A leucine near the end of a helix marks this site on NAD(P)H azoreductase from Actinomycetes, beside a strand whose backbone is open to pairing. The binder is a 67-residue minibinder. All structures and outcomes here are predictions, with no binding measurements behind them.

Target sequence: MGPVGCRRTVQTHPHLGPAGENLAVERLLKASGMAWTILRPTQFASNALMWAASIRGHETVCAPYAETALPTVHPADIAAVARVALTEPGHQGRTYALTGPEPVTARQQVEALASALGRQVPFAEISRRQAHAQMTAVFGAEAADAVLDVTGGDVNDELLMVRDTVSQITGTPARPFRQWASENVRAFR

Starting binder: PDFDGIFITGPNLILFRSKKDPDKVYPFEIDDDEDPDDLLEALIKKLKKKTGDSDFRLVLIYPDSSR

Co-folded model of the target and the binder:
């Protein structure tokens, strides 16, 4: 099945602003005299919820850059690091890059969801242009470009690198995407 | 805290915690398009009044280092 049947790649999307605007907030935090910590997580596992309606509807999941592998991070691991940074000494003035334990592609994410569901989920890669048009309708052209760049259009070594930060800070291994898929499979039924 | 819902609705999250109210964490979302100077100053003033403390721990959580 070609990309023509992929109308529901993006339904509701989080606000994904450019990194440049976040620099002003960082400067203010650093100037505030308060004990600050900055967390920079990579792609969230929960972004897969954008496919929930398509999967429940038994439609083809459509995604750009289907073979780009990023170390997707579990939201519970972000929360665990934040809790440590808020409650324990030693994190003042630190910036932590957070990742999951292994790179995963969009295709692999859908395979993990299909496995958790106990059925096949059709998947089709779409072009950047097709994804951009859909995302622009939801959160605007500038945000769509920013999301597409970090998804596969302008991926660099920093985005690709698997980091041990979660385990080093929390004392527990980072949670893989497959675990998130199992825990959240109800949203896709 | 459940970051799944926050990621869906907002690009940046700041968590505040005061020594004087250690059982509470105060989350705030900051829109990329807003003037952060006015928002952060107002949030800090509000938290100082609410907790009676001026010594906070803050965690800023980006949705992605490049987002």
């Amino acid at each position: 099945m070609g990309p023509v049947g992929c109308r529901r790649t993006v339904q509701t999307h989080p606000h994904l602003g450019p990194a440049g605007e976040n620099l002003a907030v960082e400067r203010l935090l650093k100037a505030s005299g308060m004990a600050w910590t900055i967390l920079r997580p990579t792609q969230f596992a929960s972004n897969a919820l954008m496919w929930a309606a398509s999967i429940r509807g038994h439609e083809t999941v459509c995604a750009p850059y289907a073979e780009t592998a990023l170390p997707t991070v579990h939201p519970a691991d972000i929360a665990a690091v934040a809790r440590v940074a808020l409650t324990e000494p030693g994190h003042q003035g630190r910036t932590y890059a957070l990742t999951g334990p292994e790179p995963v592609t969009a295709r692999q994410q859908v395979e993990a969801l299909a496995s958790a569901l106990g059925r096949q989920v059709p998947f089709a890669e779409i072009s950047r242009r097709q994804a951009h048009a859909q995302m622009t309708a939801v959160f605007g052209a500038e945000a769509a470009d920013a999301v597409l760049d970090v998804t596969g259009g302008d991926v660099n070594d920093e985005l690709l690198m698997v980091r041990d930060t979660v385990s080093q800070i929390t004392g527990t291994p980072a949670r893989p995407f497959r675990q998130w898929a199992s825990e959240n499979v109800r949203a896709f039924r | 805290p459940d970051f799944d819902g926050i990621f869906i609705t907002g690009p940046n999250l700041i968590l505040f915690r005061s020594k004087k109210d250690p059982d509470k964490v105060y989350p705030f979302e900051i829109d990329d398009d807003e003037d952060p100077d006015d928002l952060l100053e107002a949030l800090i003033k509000k938290l100082k009044k609410k907790t009676g403390d001026s010594d906070f721990r803050l965690v800023l959580i980006y949705p992605d280092s490049s987002r």

That leucine, target L86, meets binder L15, R17, V25, R57 and V59. Binder residues 56 to 62 run along target residues 35 to 39, and the binder's helix covers target V25, L28, L29 and M34. Each mutant is compared with the template, the best design so far.

## Mutant 1: D33N and L60H

With D33N and L60H, predicted affinity decreases. Binder L60 pairs with the target strand and packs against target V25, L29 and I38, whereas D33 has no stable contact. The mutant cannot be placed reliably. A polar histidine probably suits this hydrophobic patch poorly, although neither edit is tested alone.

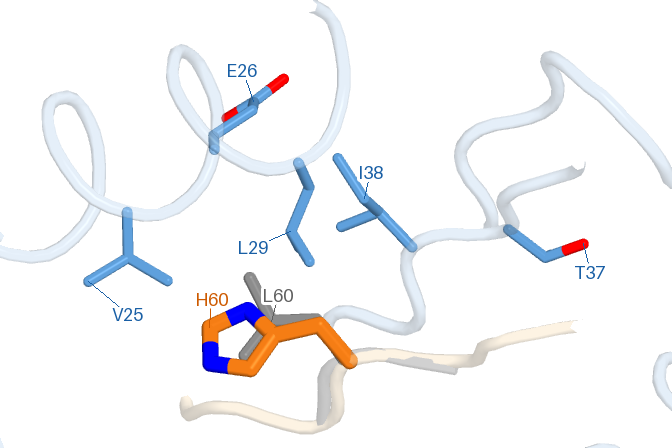
L60H near target V25, L29 and I38, with the old side chain gray, the new one orange and target residues blue. Here and below, any dashes link polar atoms that lie close in one sampled model; the description keeps to bonds found in a majority of the models.

## Mutant 2: F7V and R17P

F7V with R17P is predicted to be damaging, and the binding mode becomes uncertain. Binder F7 has no lasting contact, but R17 lies against target L86 and T87 and hydrogen-bonds to the L86 backbone. Proline cannot donate that bond and tends to disrupt strands, making it the likelier cause.

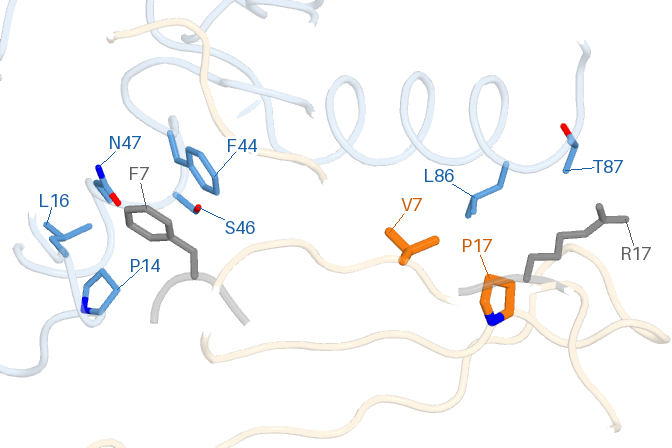
R17P and F7V laid onto the earlier pose, with target F44, L86 and T87.

## Mutant 3: I61M and P63R

The pair I61M and P63R ranks lower, again without a dependable pose. In the template, binder I61 rests on target L39, P41 and I78, and P63 on target L16. Losing a strand-favoring branched residue or replacing a rigid proline with a long, charged side chain could each be responsible.

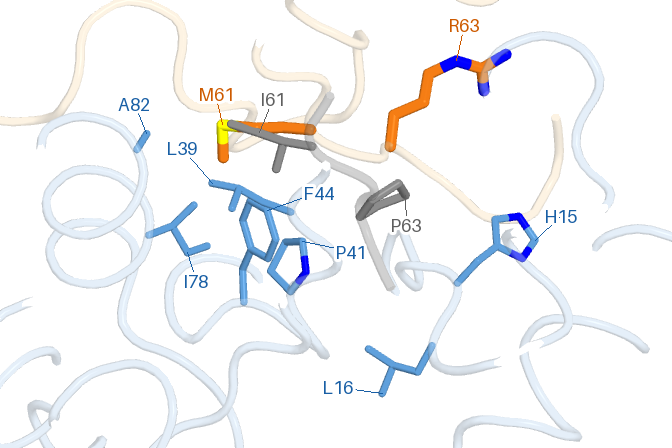
I61M and P63R with target L16, L39, P41 and I78.

## Mutant 4: D32I

D32I makes the modelled interaction stronger. The binder's aspartate only grazes target P18; the isoleucine lightly touches target E21 and N22, and binder D64 gains contact with target R40. Removing a negative charge near target E21 may help, since the new packing is slight. D32I enters the template.

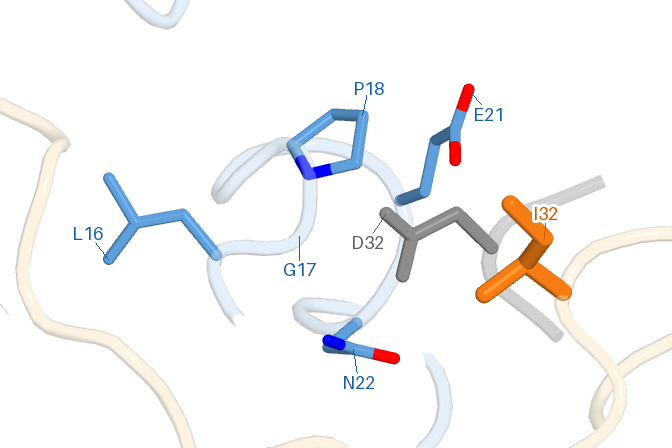
D32I beside target P18, E21 and N22.

## Mutant 5: F3L and T9E

With F3L and T9E, the modelled interface improves. Binder F3 lies on target A82, R83 and L86, while L3 lies on target R83 and T87, and binder I6 now reaches R83 too. Binder T9 skims target H15 and F44, but E9 has no persistent partner. The smaller leucine may let the loop settle against the helix, though the edits are not separated. Both are carried forward.

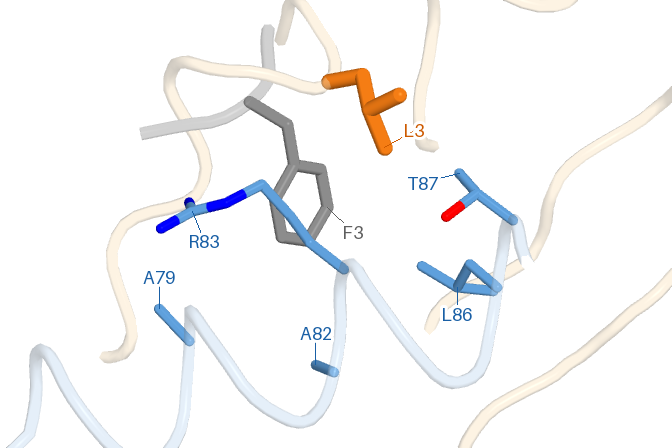
F3L against target A82, R83, L86 and T87.

## Mutant 6: P63S

P63S is predicted to be tolerated. Faint contacts of the binder's proline with target L16, G17, R40 and P41 give way to a faint one with target H15. The pose shifts and binder I6 leaves target R83, with no clear net effect. The proline seems dispensable here, but the template stays.

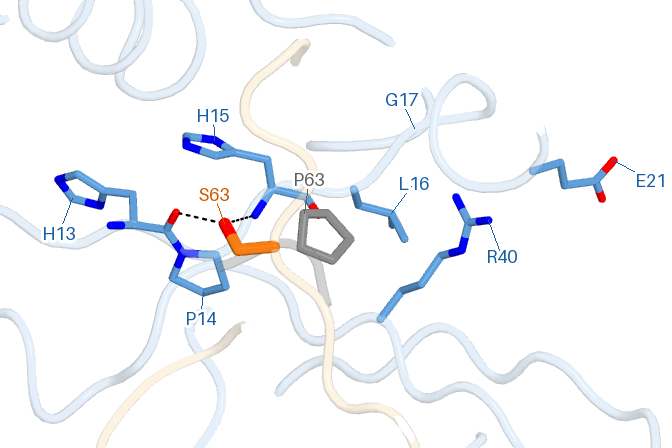
P63S near target H15, L16, G17 and R40.

## Mutant 7: F7M

F7M leaves predicted affinity essentially unchanged. Neither side chain holds a contact with the target, so this binder position appears to lie outside the interface. The edit is not kept.

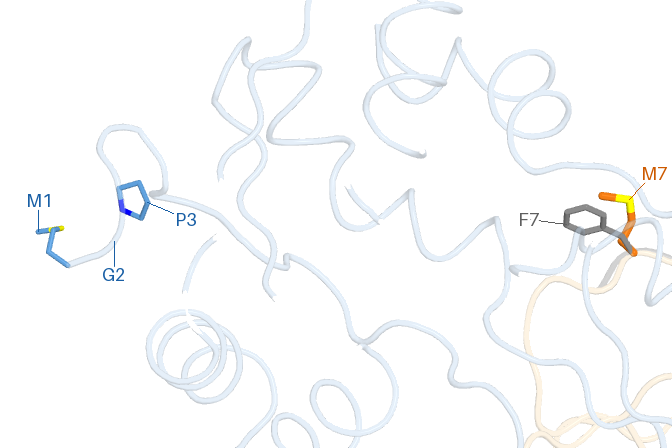
F7M with target M1, G2 and P3.

## Mutant 8: Y62S and D64L

Predicted affinity increases with Y62S and D64L. In this template, binder Y62 contributes only backbone pairing with target L39; serine keeps that and adds hydrogen bonds to target E26 and R40. Binder D64 merely brushes target H13, P14, H15 and P41, whereas leucine packs against target R40, P41, T42 and A97 and pairs with the P41 backbone.

The pose shifts, and binder N12 and S65 gain hydrogen bonds to target N22 and N156, respectively, while binder P11 leaves target F44. A small polar residue and a hydrophobic anchor plausibly extend the strand pairing together. Both join the template.

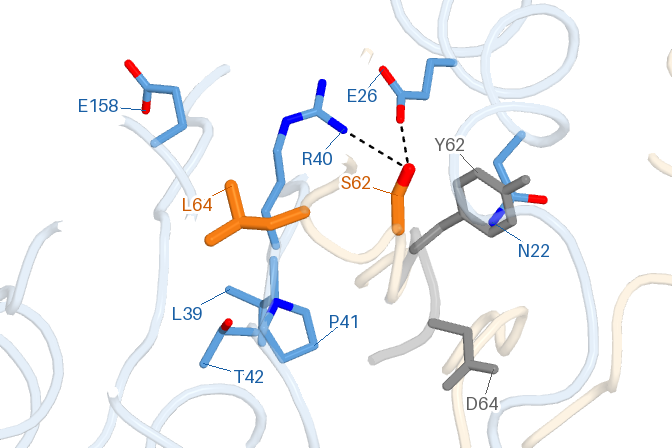
Y62S and D64L among target E26, L39, R40, P41 and T42.

## Mutant 9: F7N and G10N

F7N with G10N ranks about level with the template, which is retained. Binder N7 just reaches target H15, and N10 grazes target F44 much as the glycine does. Binder P1 takes over contacts with target R83 and T87 from L3, which moves to target A79 as binder I6 leaves it. This end of the binder seems able to rearrange at little cost.

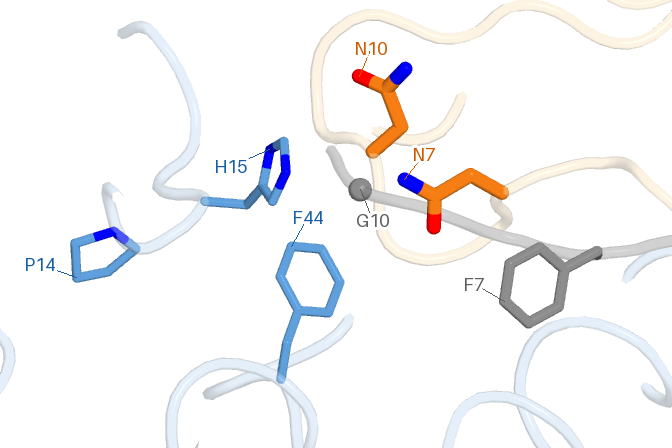
G10N and F7N near target P14, H15 and F44.

## Mutant 10: S65G

The modelled interaction holds steady with S65G. The binder's backbone hydrogen bond to target N156 is replaced by glancing contacts with target A19, V150, N156 and L159, and binder P63 leaves target P41. That bond apparently contributes little. The template keeps serine.

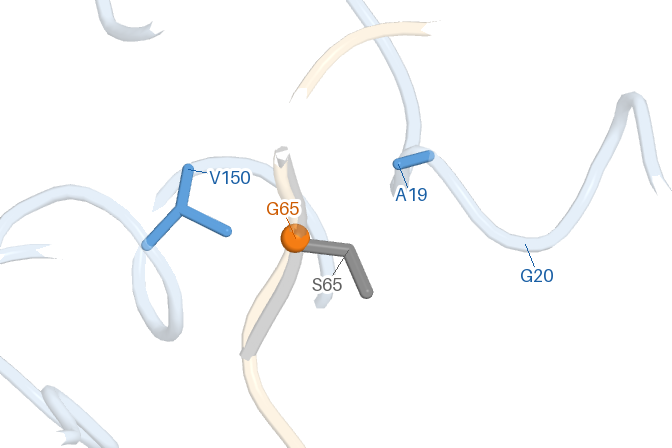
S65G near target A19, G20 and V150.

## Mutant 11: I8D and F56W

With I8D and F56W, the modelled interface deteriorates. Binder I8 packs against target F44, I78 and A79; aspartate gives this up for a backbone hydrogen bond to target H15. At binder position 56, either aromatic residue only brushes target A35. Lost hydrophobic packing at position 8 is therefore the more probable explanation.

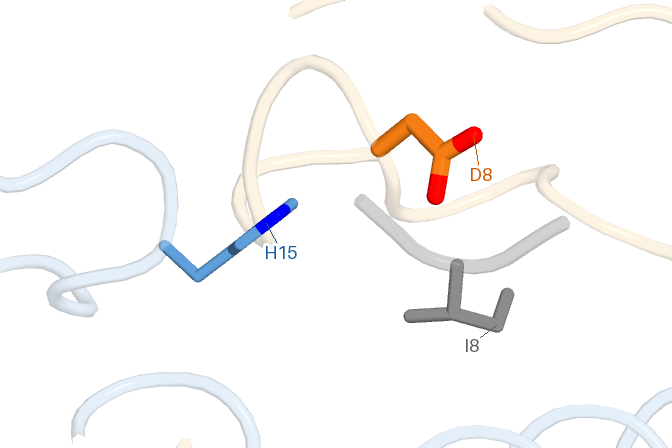
I8D near target H15, with the old binder laid onto the new pose.

## Mutant 12: F7N and N12Y

Combining F7N with N12Y makes the modelled interaction weaker. Binder position 7 stays out of contact, while N12 trades its hydrogen bond to target N22 for tyrosine packing on target L23. Binder L3 and I6 lose helix contacts, as they do harmlessly in mutant 9, which also carries F7N. Suspicion thus falls on N12Y and the missing bond.

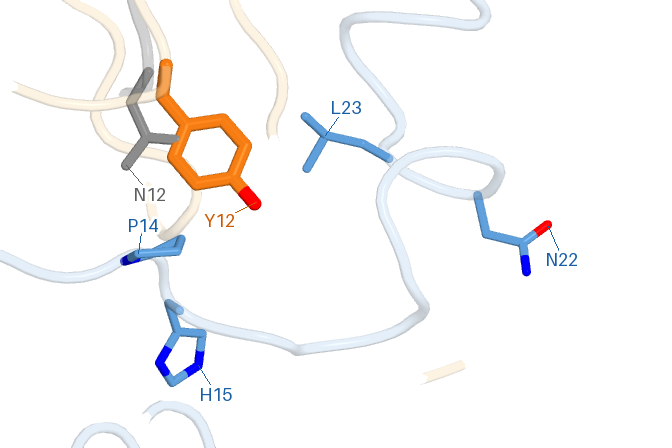
N12Y beside target N22 and L23.

## Mutant 13: F7N and S65G

F7N and S65G together are predicted to be tolerated. Binder N7 finds no regular partner, and G65 skims target V150, N156 and L159 in place of the hydrogen bond to N156. Binder S62 also loses its bonds to target R40, suggesting that these are not essential. The template is unchanged.

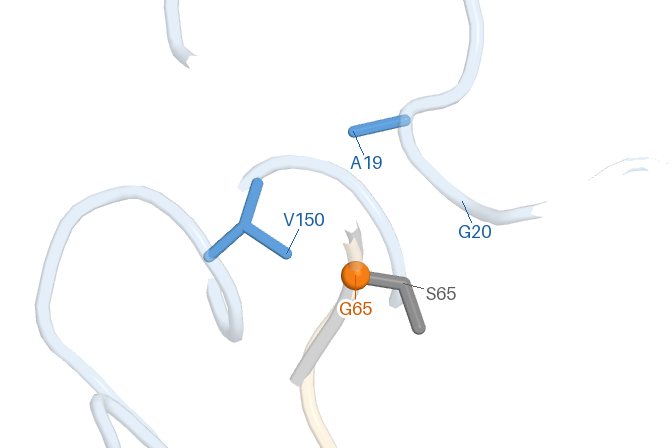
S65G with target A19, G20 and V150.

## Mutant 14: V59Y

Predicted affinity decreases sharply with V59Y. Binder V59 fits between target L39, A82 and L86. Tyrosine instead lies on target T37, A85 and L86 and hydrogen-bonds to the A85 backbone, while binder L15 leaves target L86 and binder I6 leaves target A79 and R83. The ring is probably too large for the space between strand and helix, and the new contacts do not compensate.

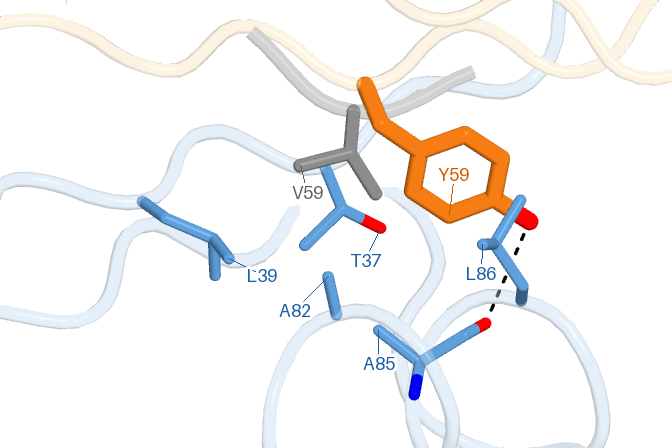
V59Y among target T37, L39, A82, A85 and L86.

## Mutant 15: L3Y and I8W

L3Y with I8W ranks far lower. Binder position 3 moves from target R83 and T87 to target H74, P75 and A76. Binder W8 keeps target I78 and A79 and hydrogen-bonds to the P75 backbone, but loses target F44. Although binder D4 gains a salt bridge with target R83, binder L58 leaves target L29. The larger rings may displace the loop and disturb the strand, but the cost cannot be assigned to either.

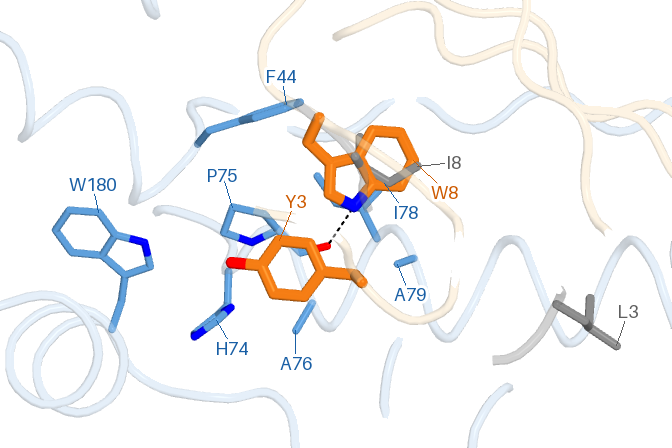
I8W and L3Y with target F44, H74, P75, A76, I78 and A79.

## What the predictions favor

The best design is mutant 8, carrying F3L, T9E, D32I, Y62S and D64L. It ranks far higher than the start, and its interface is modelled with confidence.

Final binder: PDLDGIFIEGPNLILFRSKKDPDKVYPFEIDIDEDPDDLLEALIKKLKKKTGDSDFRLVLISPLSSR

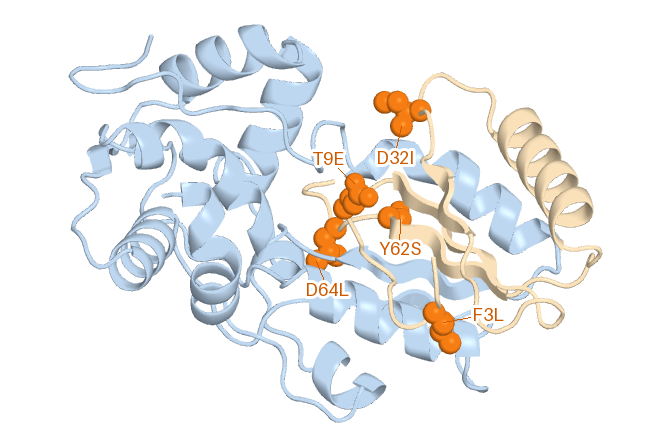
The final complex, with the target pale blue, the binder pale orange and changed side chains as orange spheres.

The predictions favor a binder strand paired with target A35, T37, L39 and P41 and lined with aliphatic side chains: L58 and L60 toward target L29, a compact V59 between target L39, A82 and L86, and I61 on target L39 and P41. At its end, they favor the combination of a small polar residue at binder position 62, facing target E26, and leucine at 64, against target R40, T42 and A97.

Around this strand, the preferred design has medium-sized hydrophobic residues at binder positions 3 and 8, isoleucine rather than aspartate at 32, and hydrogen bonds from binder N12 to target N22 and from binder R17 to the target L86 backbone. Binder positions 7, 10, 63 and 65 accept some variation.

The clearest thing to avoid is a bulky ring at binder position 59. Evidence from paired edits also argues, less firmly, against histidine at 60, proline at 17, tyrosine at 12, aspartate at 8, larger rings at 3 and 8 together, and I61M combined with P63R.